Interviewer: The target is a cation transporter from Eubacteriales, possibly just one domain of it.

Target sequence: MGRIETALIRHYLKPTVTSDLPGRLRLSFKGYQMLPKEALPHLHYVQDVMTMLPGVRGAQVNPRIGTALVTYDASMTNREEILRWIATAVDTGLELAQEIDWTKSDVGEEELATMARRRLALRLGQTKK

Starting antibody Fv, numbered sequentially along each chain: VH: QVQLQQSGPGLVKPSGTLSLTCAVSGASINRFTLYSWVRQSPGRGLEWIGGILGLGFPDYSPSLKSRVTMSVDQPKNQFSLHLTSVTAADTAVYYCARTPNDVTYWGQGTLVTVSS VL: DIQLTQSPSSLSVSVGDRVTITCRASQAIDDYLAWYQQKPGKAPKLLLYAADKLPSGVPSRFSGSGSGTDFTLTISSLQPEDFATYYCQHNHLVHFFGGGTKVEIK

Folding the sequences together gives this model.
């Protein structure tokens, strides 16, 4: 996967903030209607990844309209940190996608999610300093 | 050796829909590879029509966006172009392409003429 | 929209000449720039990507330079098979092509 493909994927996964209230951040994702149907059963992993960031209480995704509601403790985190975490999660997923030989791999969705969460936990530990 | 083979009608009536298909052989369509359509005419040179990831995420030329649809058919290992409401200005040689790891490979080209 | 202006639009040259073609972008495009060679009746062929990277199978007489807005394709010693039209392309998200440079025999 090269820089041209990576740029397009990152573009589709970059959220726009549509509402910003204390403890409640609403996001919109471009091109959600083009999301492959095969990805829909795996959207529960978004909740898992988002709640790894200290202070995030939940992330409710509506794939039919391409939105997410992130609820959080404003004393522990903020909009900028949440958006950086989303960008970090996207970059981590792209790195894993580049490392996997999709023609020969028997890596399942649960194993992929486990690999992603391990890398994100390391990166979260690095950012606490 | 991955190859691209284009197919589709070479003649389309005005106001009709131009439909082209590009078959990929020698490898499966990769979810994270960009598949593209480009056209070329004497008056406009090379013109990017759009690109679509194997996952199905398209991006289209702003000038054509209202008339263009691209799709991937993973079971048939093909990707396709549909351009609606065509006029004589859409007469061109149409190319499909794939760009694994930033390296672009092109199909053979299909002349499509828009005429009564 | 990004506009790519190629210079010259054509040039007449001899085998063995050093050939330089320029591509200027209307705004900074980092190094999201590719170069293509096209002969009559054929599909374009990639010569360079990321401004200066040479794909496998492309002769080393082809080189590229630049970043930002000003880019150059160089053919160090023109061979008979290099008479063709050359195009630059910007390829970040929405793609754009330059108008082409025809390299023809003197």
């Amino acid at each position: 996967m090269g820089r041209i493909e990576t740029a397009l994927i990152r573009h589709y996964l970059k959220p726009t903030v549509t509402s910003d209230l204390p403890g409640r951040l609403r996001l919109s994702f471009k091109g959600y209607q083009m999301l492959p149907k095969e990805a829909l059963p795996h959207l529960h992993y978004v909740q898992d990844v988002m709640t790894m960031l200290p202070g995030v209480r939940g992330a409710q995704v509506n794939p039919r309209i391409g939105t997410a509601l992130v609820t959080y403790d404003a004393s522990m985190t903020n909009r900028e940190e949440i958006l950086r975490w989303i960008a970090t999660a996207v970059d981590t997923g792209l790195e894993l996608a580049q490392e996997i030989d999709w023609t020969k791999s028997d890596v399942g969705e649960e194993e992929l999610a486990t690999m992603a969460r391990r890398r994100l936990a390391l990166r979260l530990g690095q950012t606490k300093k | 050796q991955v190859q691209l083979q284009q197919s589709g009608p070479g003649l389309v009536k005005p106001s009709g829909t131009l439909s082209l298909t590009c078959a990929v052989s020698g490898a499966s369509i990769n979810r994270f590879t960009l598949y593209s359509w480009v056209r070329q005419s004497p008056g406009r040179g090379l013109e990017w029509i759009g690109g679509i990831l194997g996952l199905g995420f398209p991006d289209y030329s702003p000038s054509l966006k209202s008339r263009v649809t691209m799709s991937v058919d993973q079971p048939k290992n093909q990707f396709s172009l549909h351009l609606t409401s065509v006029t004589a200005a859409d007469t061109a040689v149409y190319y499909c392409a794939r760009t694994p790891n930033d390296v672009t490979y092109w199909g053979q080209g299909t002349l499509v003429t828009v005429s009564s | 929209d990004i506009q790519l202006t190629q210079s010259p639009s054509s040039l007449s040259v001899s085998v063995g000449d050093r050939v330089t073609i320029t591509c200027r972008a209307s705004q900074a495009i980092d190094d999201y720039l590719a170069w293509y060679q096209q002969k009559p009746g054929k599909a374009p062929k990639l010569l360079l990507y990321a401004a200066d990277k040479l794909p496998s199978g492309v002769p080393s007489r082809f080189s590229g330079s630049g970043s930002g807005t000003d880019f150059t394709l160089t053919i160090s010693s023109l061979q008979p098979e290099d008479f063709a039209t050359y195009y630059c392309q910007h390829n970040h998200l929405v793609h754009f092509f330059g108008g082409g440079t025809k390299v023809e025999i003197k």

Designer: All structures and binding outcomes here are computed rather than measured.

Interviewer: The first variant is heavy Leu53Ser/light Leu93Trp. Leu53, in CDR-H2, lies against target Glu5, Leu8 and Ile9, and Leu93, in CDR-L3, against target Ala7, Leu8 and His11. What happens?

Designer: It is expected to be a much weaker binder than the start, and no reliable pose emerges. Serine may leave a hydrophobic patch of helix uncovered, or tryptophan may crowd it.

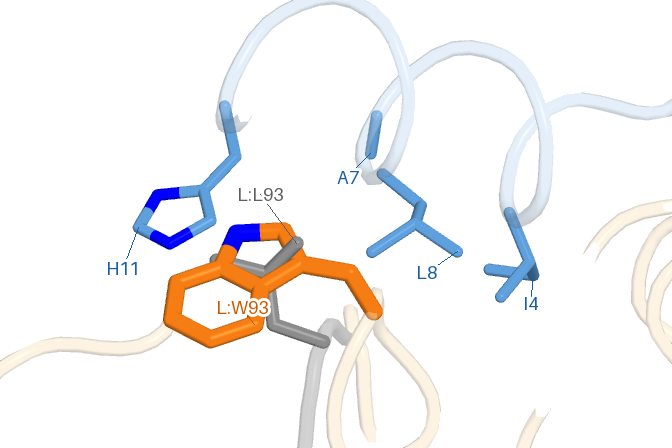
Light Leu93Trp near target Ala7, Leu8 and His11, with the old side chain gray, the new one orange and the target blue. In every panel, a dashed line is a polar contact in that particular model; a bond that most other predictions lack is treated as absent in the text.

Interviewer: What about heavy Gly56Arg/Asn101Arg? Gly56 grazes target Met34, while Asn101, in CDR-H3, rests on target Met1 and hydrogen-bonds to its backbone.

Designer: The predicted effect is strongly negative, so the start remains the running best. With no dependable pose, I can only suggest that two long, charged side chains are hard to accommodate here.

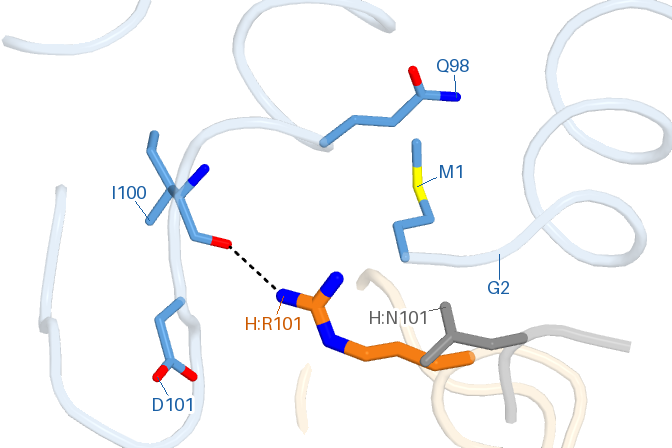
Heavy Asn101Arg near target Met1 and Gly2.

Interviewer: Take heavy Leu53Phe/light Tyr32Trp. Leu53 covers target Glu5, Leu8 and Ile9, and Tyr32, in CDR-L1, leans on target Arg3.

Designer: Predicted affinity is higher, and this becomes the running best. Phe53 keeps those contacts and adds target Met34, while Trp32 spans target Arg3, Ile4 and Ala7. Heavy Leu34 gains packing against target Glu5 and Leu8, and the hydrogen bond to target Tyr12 passes from the heavy Pro58 backbone to heavy Asp59. CDR-H3 loses some packing, but the larger rings probably compensate by burying more of the helix. Their shares can't be separated.

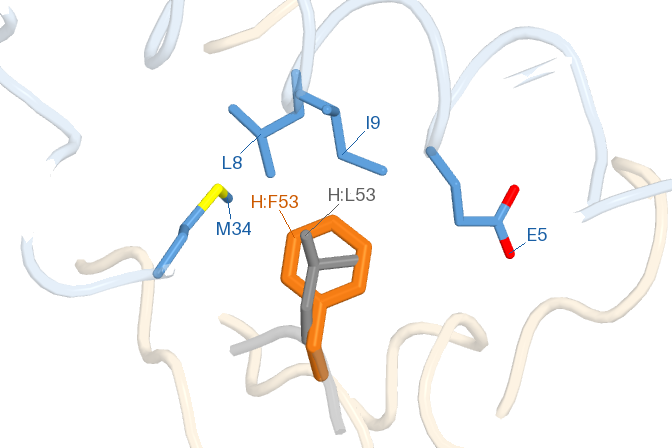
Heavy Leu53Phe with target Glu5, Leu8, Ile9 and Met34.

Interviewer: On that background comes heavy Asn30Ile/Asn101Leu. Asn30, in CDR-H1, has no steady partner, and Asn101 still bonds to the target Met1 backbone.

Designer: The calculation favors it, and both mutations are carried forward. Ile30 settles against target Trp102, plausibly a useful hydrophobic contact, whereas Leu101 only brushes target Ile4. Heavy Asp102 loses its contact with target Gly2 and its bond to the target Ile4 backbone, but it is also no longer near target Glu5, which may relieve repulsion between like charges.

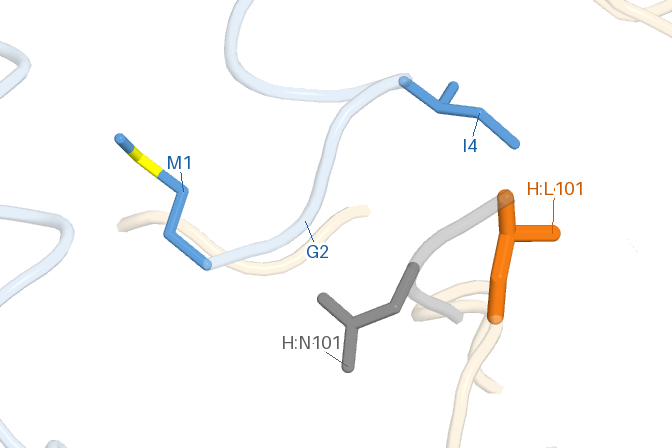
Heavy Asn101Leu beside target Met1, Gly2 and Ile4.

Interviewer: How does heavy Phe53Ala/light Asn91Tyr fare? Phe53 sits on target Glu5, Leu8 and Ile9, and Asn91, in CDR-L3, on target Ile4.

Designer: Predicted affinity is far lower than for the running best, and the model finds no convincing placement. Alanine would leave a gap where the ring was, and tyrosine may be too bulky beside Ile4.

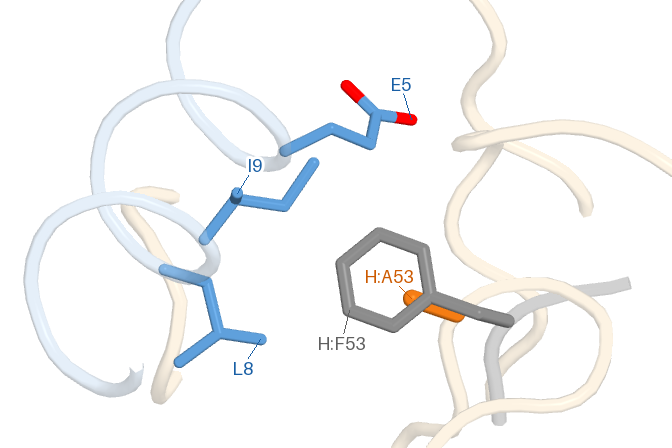
Heavy Phe53Ala overlaid on the earlier pose, with target Glu5, Leu8 and Ile9.

Interviewer: And heavy Phe53Asn/light Ala50Tyr? The same ring is replaced, along with a CDR-L2 alanine that hardly reaches target Arg3.

Designer: This is heavily disfavored by the calculation. Tyr50 does pack against Arg3, but Asn53 retains only target Leu8. Heavy Leu34 shifts to target Ile4, giving up target Glu5 and Leu8. A small polar side chain seems a poor cover for this patch.

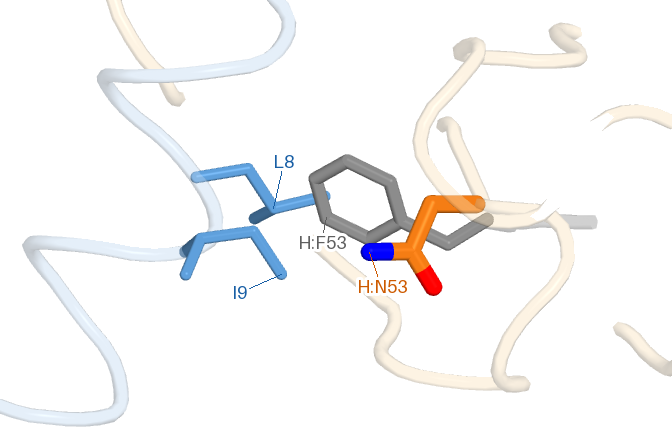
Heavy Phe53Asn near target Leu8 and Ile9, with the old binder overlaid on the new pose.

Interviewer: Consider heavy Pro58Met/Asp59Met, in CDR-H2. Pro58 touches target Met34, and Asp59 lies against target Leu8 and Tyr12, hydrogen-bonding to the latter.

Designer: The predicted effect is large and negative. Met58 still meets Met34 and Met59 still meets Leu8, but position 59 loses Tyr12. That may contribute, as may trading a rigid proline and a short aspartate for two flexible chains.

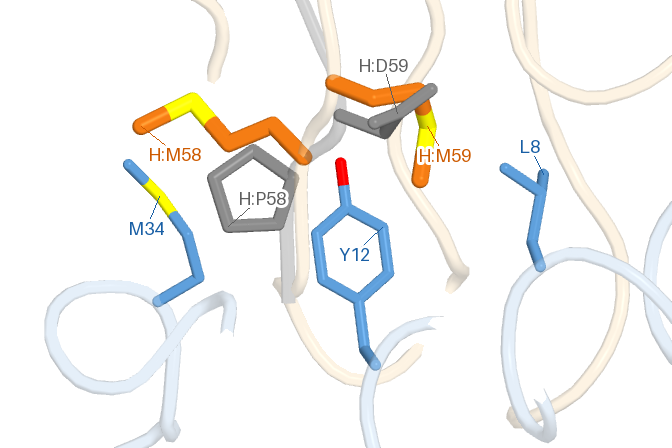
Heavy Pro58Met/Asp59Met with target Leu8, Tyr12 and Met34.

Interviewer: What of heavy Leu34Ile/Leu55Thr? Leu34 packs against target Glu5 and Leu8, with a backbone hydrogen bond to Glu5, and Leu55 rests on target Pro36.

Designer: It is expected to be a weaker binder. Ile34 keeps both interactions with Glu5 but misses Leu8, and Thr55 has no lasting contact. Leucine branches farther from the backbone than either replacement, which probably supplies the reach.

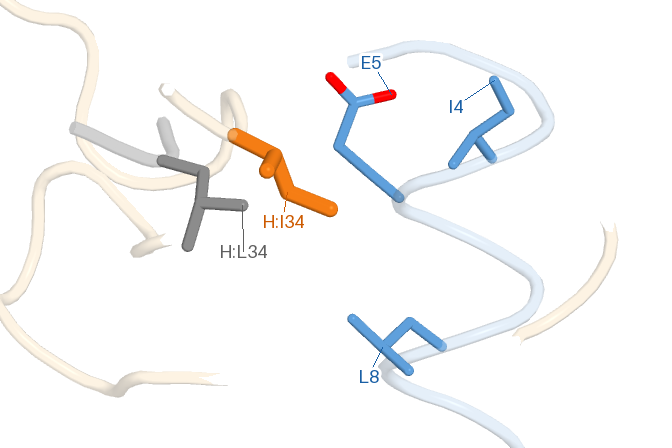
Heavy Leu34Ile beside target Ile4, Glu5 and Leu8.

Interviewer: Now heavy Phe32Arg/light Asp31Pro. Phe32, in CDR-H1, nestles among target Met1, Trp102 and Leu112, and Asp31, in CDR-L1, forms a salt bridge with target Arg3.

Designer: Predicted affinity is much lower, with no trustworthy pose. Arginine would bring a charge into a hydrophobic cluster, while proline cannot form the salt bridge and may distort its loop.

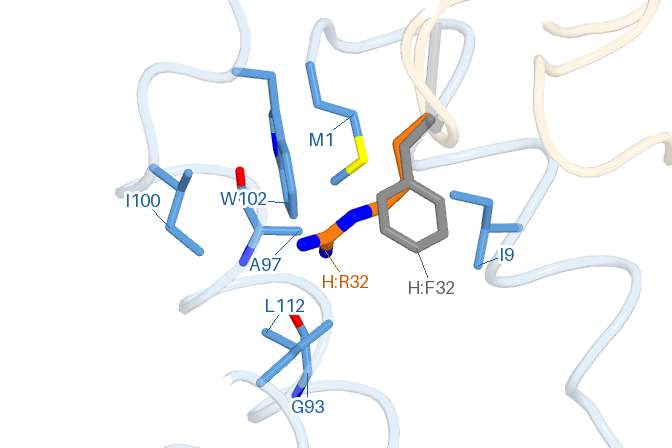
Heavy Phe32Arg overlaid on the earlier pose, near target Met1, Trp102 and Leu112.

Interviewer: Heavy Phe53Leu/Pro100Glu restores the original leucine over target Glu5, Leu8 and Ile9, and replaces a CDR-H3 proline that skims Glu5.

Designer: The calculation strongly disfavors it. Leu53 touches the same residues, but heavy Leu34 loses target Leu8, and the bond to target Tyr12 reverts from heavy Asp59 to Pro58. Heavy Ile30 picks up target Thr103, while Glu100 finds no partner. The smaller leucine may seat the binder differently, and glutamate near target Glu5 risks repulsion.

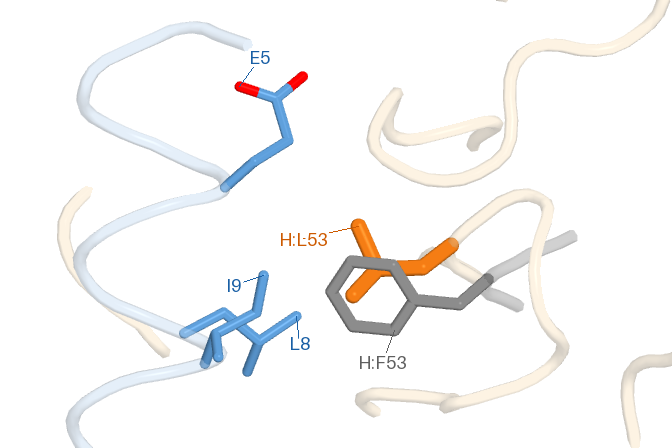
Heavy Phe53Leu with target Glu5, Leu8 and Ile9.

Interviewer: What happens with heavy Phe57Gln/light Asn91Ser? Phe57 lies between target Tyr12 and the loop bearing Gly31, Met34, Leu35 and Pro36. Asn91 touches target Ile4.

Designer: This is expected to be a far weaker binder, and its placement is uncertain. Glutamine probably cannot replace a broad ring among so many nonpolar neighbors, though serine may also fall short of Ile4.

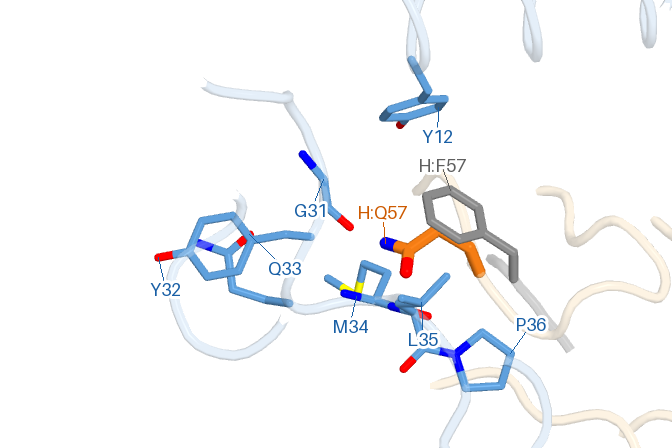
Heavy Phe57Gln overlaid on the earlier pose, with target Tyr12, Met34, Leu35 and Pro36.

Interviewer: And heavy Arg31Gln/Phe32Tyr? Arg31 lies on target Trp102 and hydrogen-bonds to the target Val107 backbone, while Phe32 contacts target Met1, Trp102 and Leu112.

Designer: The predicted effect is sharply negative. The pose shifts, leaving Gln31 faintly touching target Gln33 and Met34. Tyr32 packs against target Met1 and Ile9 and bonds to the Met34 backbone. Both positions leave Trp102, and heavy Leu34 loses target Glu5. The added hydroxyl may need a polar partner that the original site lacks.

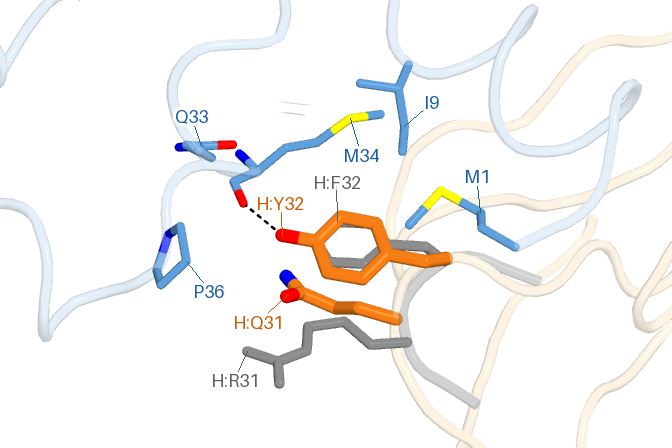
Heavy Arg31Gln/Phe32Tyr near target Met1, Ile9, Gln33 and Met34, with the old binder overlaid on the new pose.

Interviewer: Take heavy Phe53Leu/light Asp31Glu. It swaps the ring on target Glu5, Leu8 and Ile9 for leucine, and lengthens the acid paired with target Arg3.

Designer: Predicted affinity is far lower. Glu31 makes only glancing contact with Arg3, so the right charge apparently needs the right length too. Leu53 keeps its neighbors, but heavy Leu34 again loses target Leu8, and the target Tyr12 bond again returns to heavy Pro58. Seeing this with both leucine variants suggests that Phe53 helps position nearby residues.

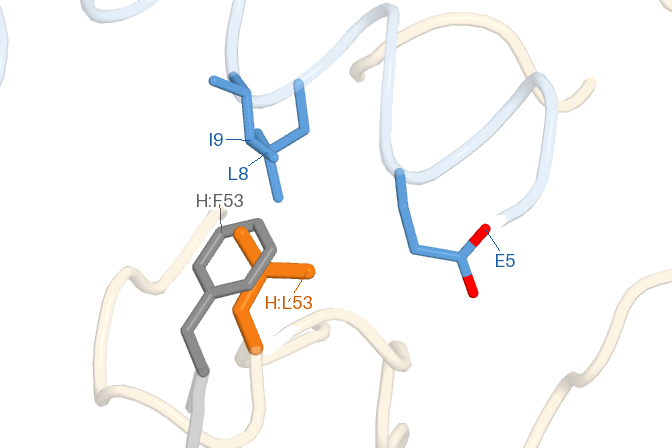
Heavy Phe53Leu against target Glu5, Leu8 and Ile9.

Interviewer: How about heavy Phe32Arg/Leu101Arg? Phe32 has its cluster of target Met1, Trp102 and Leu112, and Leu101 just brushes target Ile4.

Designer: It is disfavored by the calculation. Arg32 keeps only Met1, and Arg101 grazes target Met1 and Gly2. Lost aromatic packing is the likely cost. The setback is smaller than when Phe32Arg came with light Asp31Pro, hinting that the proline did harm of its own.

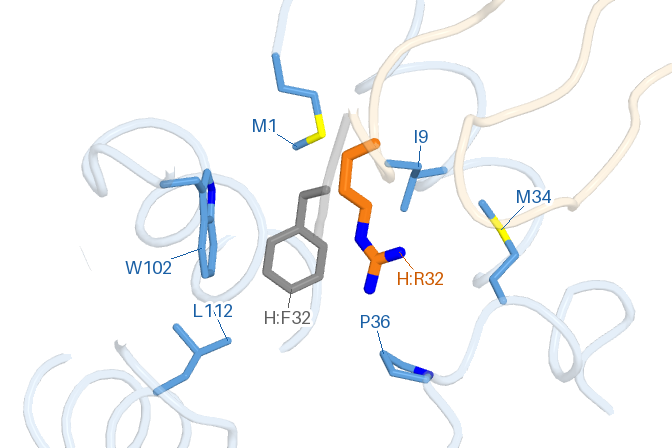
Heavy Phe32Arg with target Met1, Trp102 and Leu112.

Interviewer: Then heavy Phe57Met/light Asp31Tyr. Phe57 bridges target Tyr12 and the Met34 loop, and Asp31 pairs with target Arg3.

Designer: The expectation is a much weaker binder, without a credible pose. Methionine is hydrophobic but lacks a flat, rigid face, and tyrosine removes the negative charge. Either could be responsible.

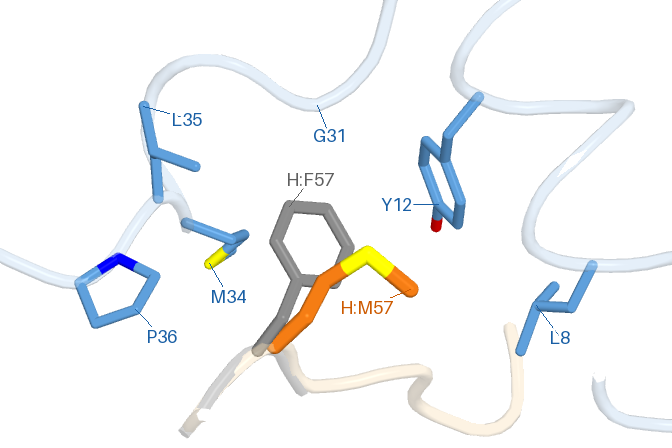
Heavy Phe57Met overlaid on the earlier pose, near target Tyr12, Met34 and Pro36.

Interviewer: What about heavy Arg31Lys/Asp59Val? Arg31 touches target Trp102 and bonds to the target Val107 backbone. Asp59 contacts target Leu8 and hydrogen-bonds to target Tyr12.

Designer: The predicted effect is positive, making this the running best. Lys31 trades the arginine's contacts for a salt bridge with target Glu109, Val59 keeps only Leu8, and light Asp31 adds a backbone hydrogen bond to target Arg3. The new charge pair and a compact nonpolar group beside Leu8 may both help. The Tyr12 bond appears dispensable, so its loss alone is unlikely to explain the double methionine result.

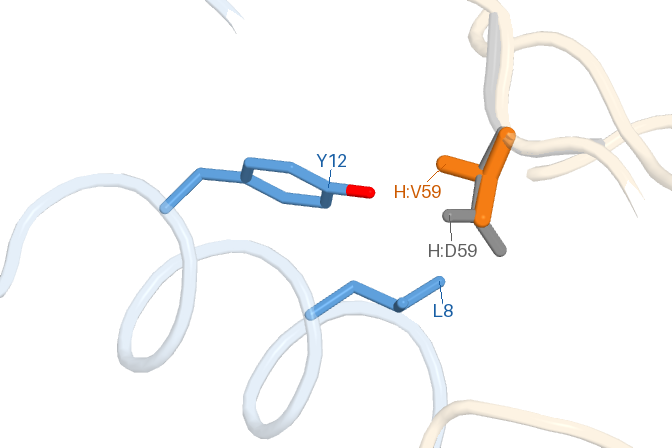
Heavy Asp59Val with target Leu8 and Tyr12.

Interviewer: Which design is best overall?

Designer: That one, carrying heavy Asn30Ile/Arg31Lys/Leu53Phe/Asp59Val/Asn101Leu and light Tyr32Trp. Its interface is modelled confidently, and its predicted affinity is far higher than the start's.

Final sequence: VH: QVQLQQSGPGLVKPSGTLSLTCAVSGASIIKFTLYSWVRQSPGRGLEWIGGIFGLGFPVYSPSLKSRVTMSVDQPKNQFSLHLTSVTAADTAVYYCARTPLDVTYWGQGTLVTVSS VL: DIQLTQSPSSLSVSVGDRVTITCRASQAIDDWLAWYQQKPGKAPKLLLYAADKLPSGVPSRFSGSGSGTDFTLTISSLQPEDFATYYCQHNHLVHFFGGGTKVEIK

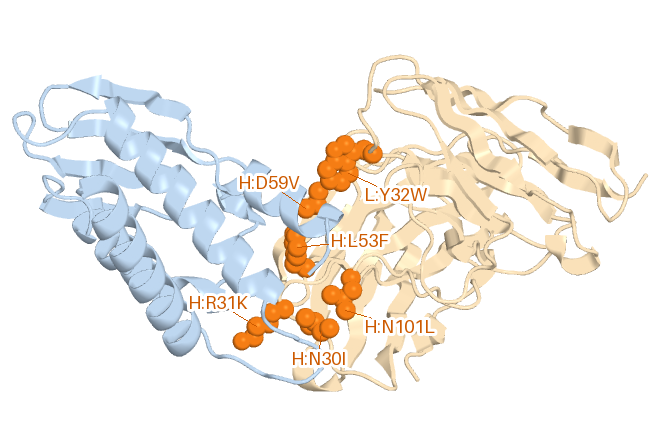
The final complex, with the target pale blue, the binder pale orange and side chains that differ from the start as orange spheres.

Interviewer: So what does this target want from a binder?

Designer: The predictions favor nonpolar coverage of the target helix from Arg3 to Tyr12. That means phenylalanine at heavy 53, leucine at heavy 34 and valine at heavy 59 around target Leu8, with tryptophan at light 32 and leucine at light 93 alongside. Light Asn91 is best kept beside target Ile4. Heavy Phe57, Pro58 and Leu55 cover the target loop around Met34 and Pro36, and heavy Ile30 and Phe32 cover target Trp102. Charge is favored where it has a partner: light Asp31 with target Arg3, and heavy Lys31 with target Glu109.

The predictions argue against shrinking heavy Phe53, replacing heavy Phe32, Phe57 or light Asp31 even with similar residues, and adding charges that lack partners. Since every variant carries two mutations, these preferences are inferred from pairs.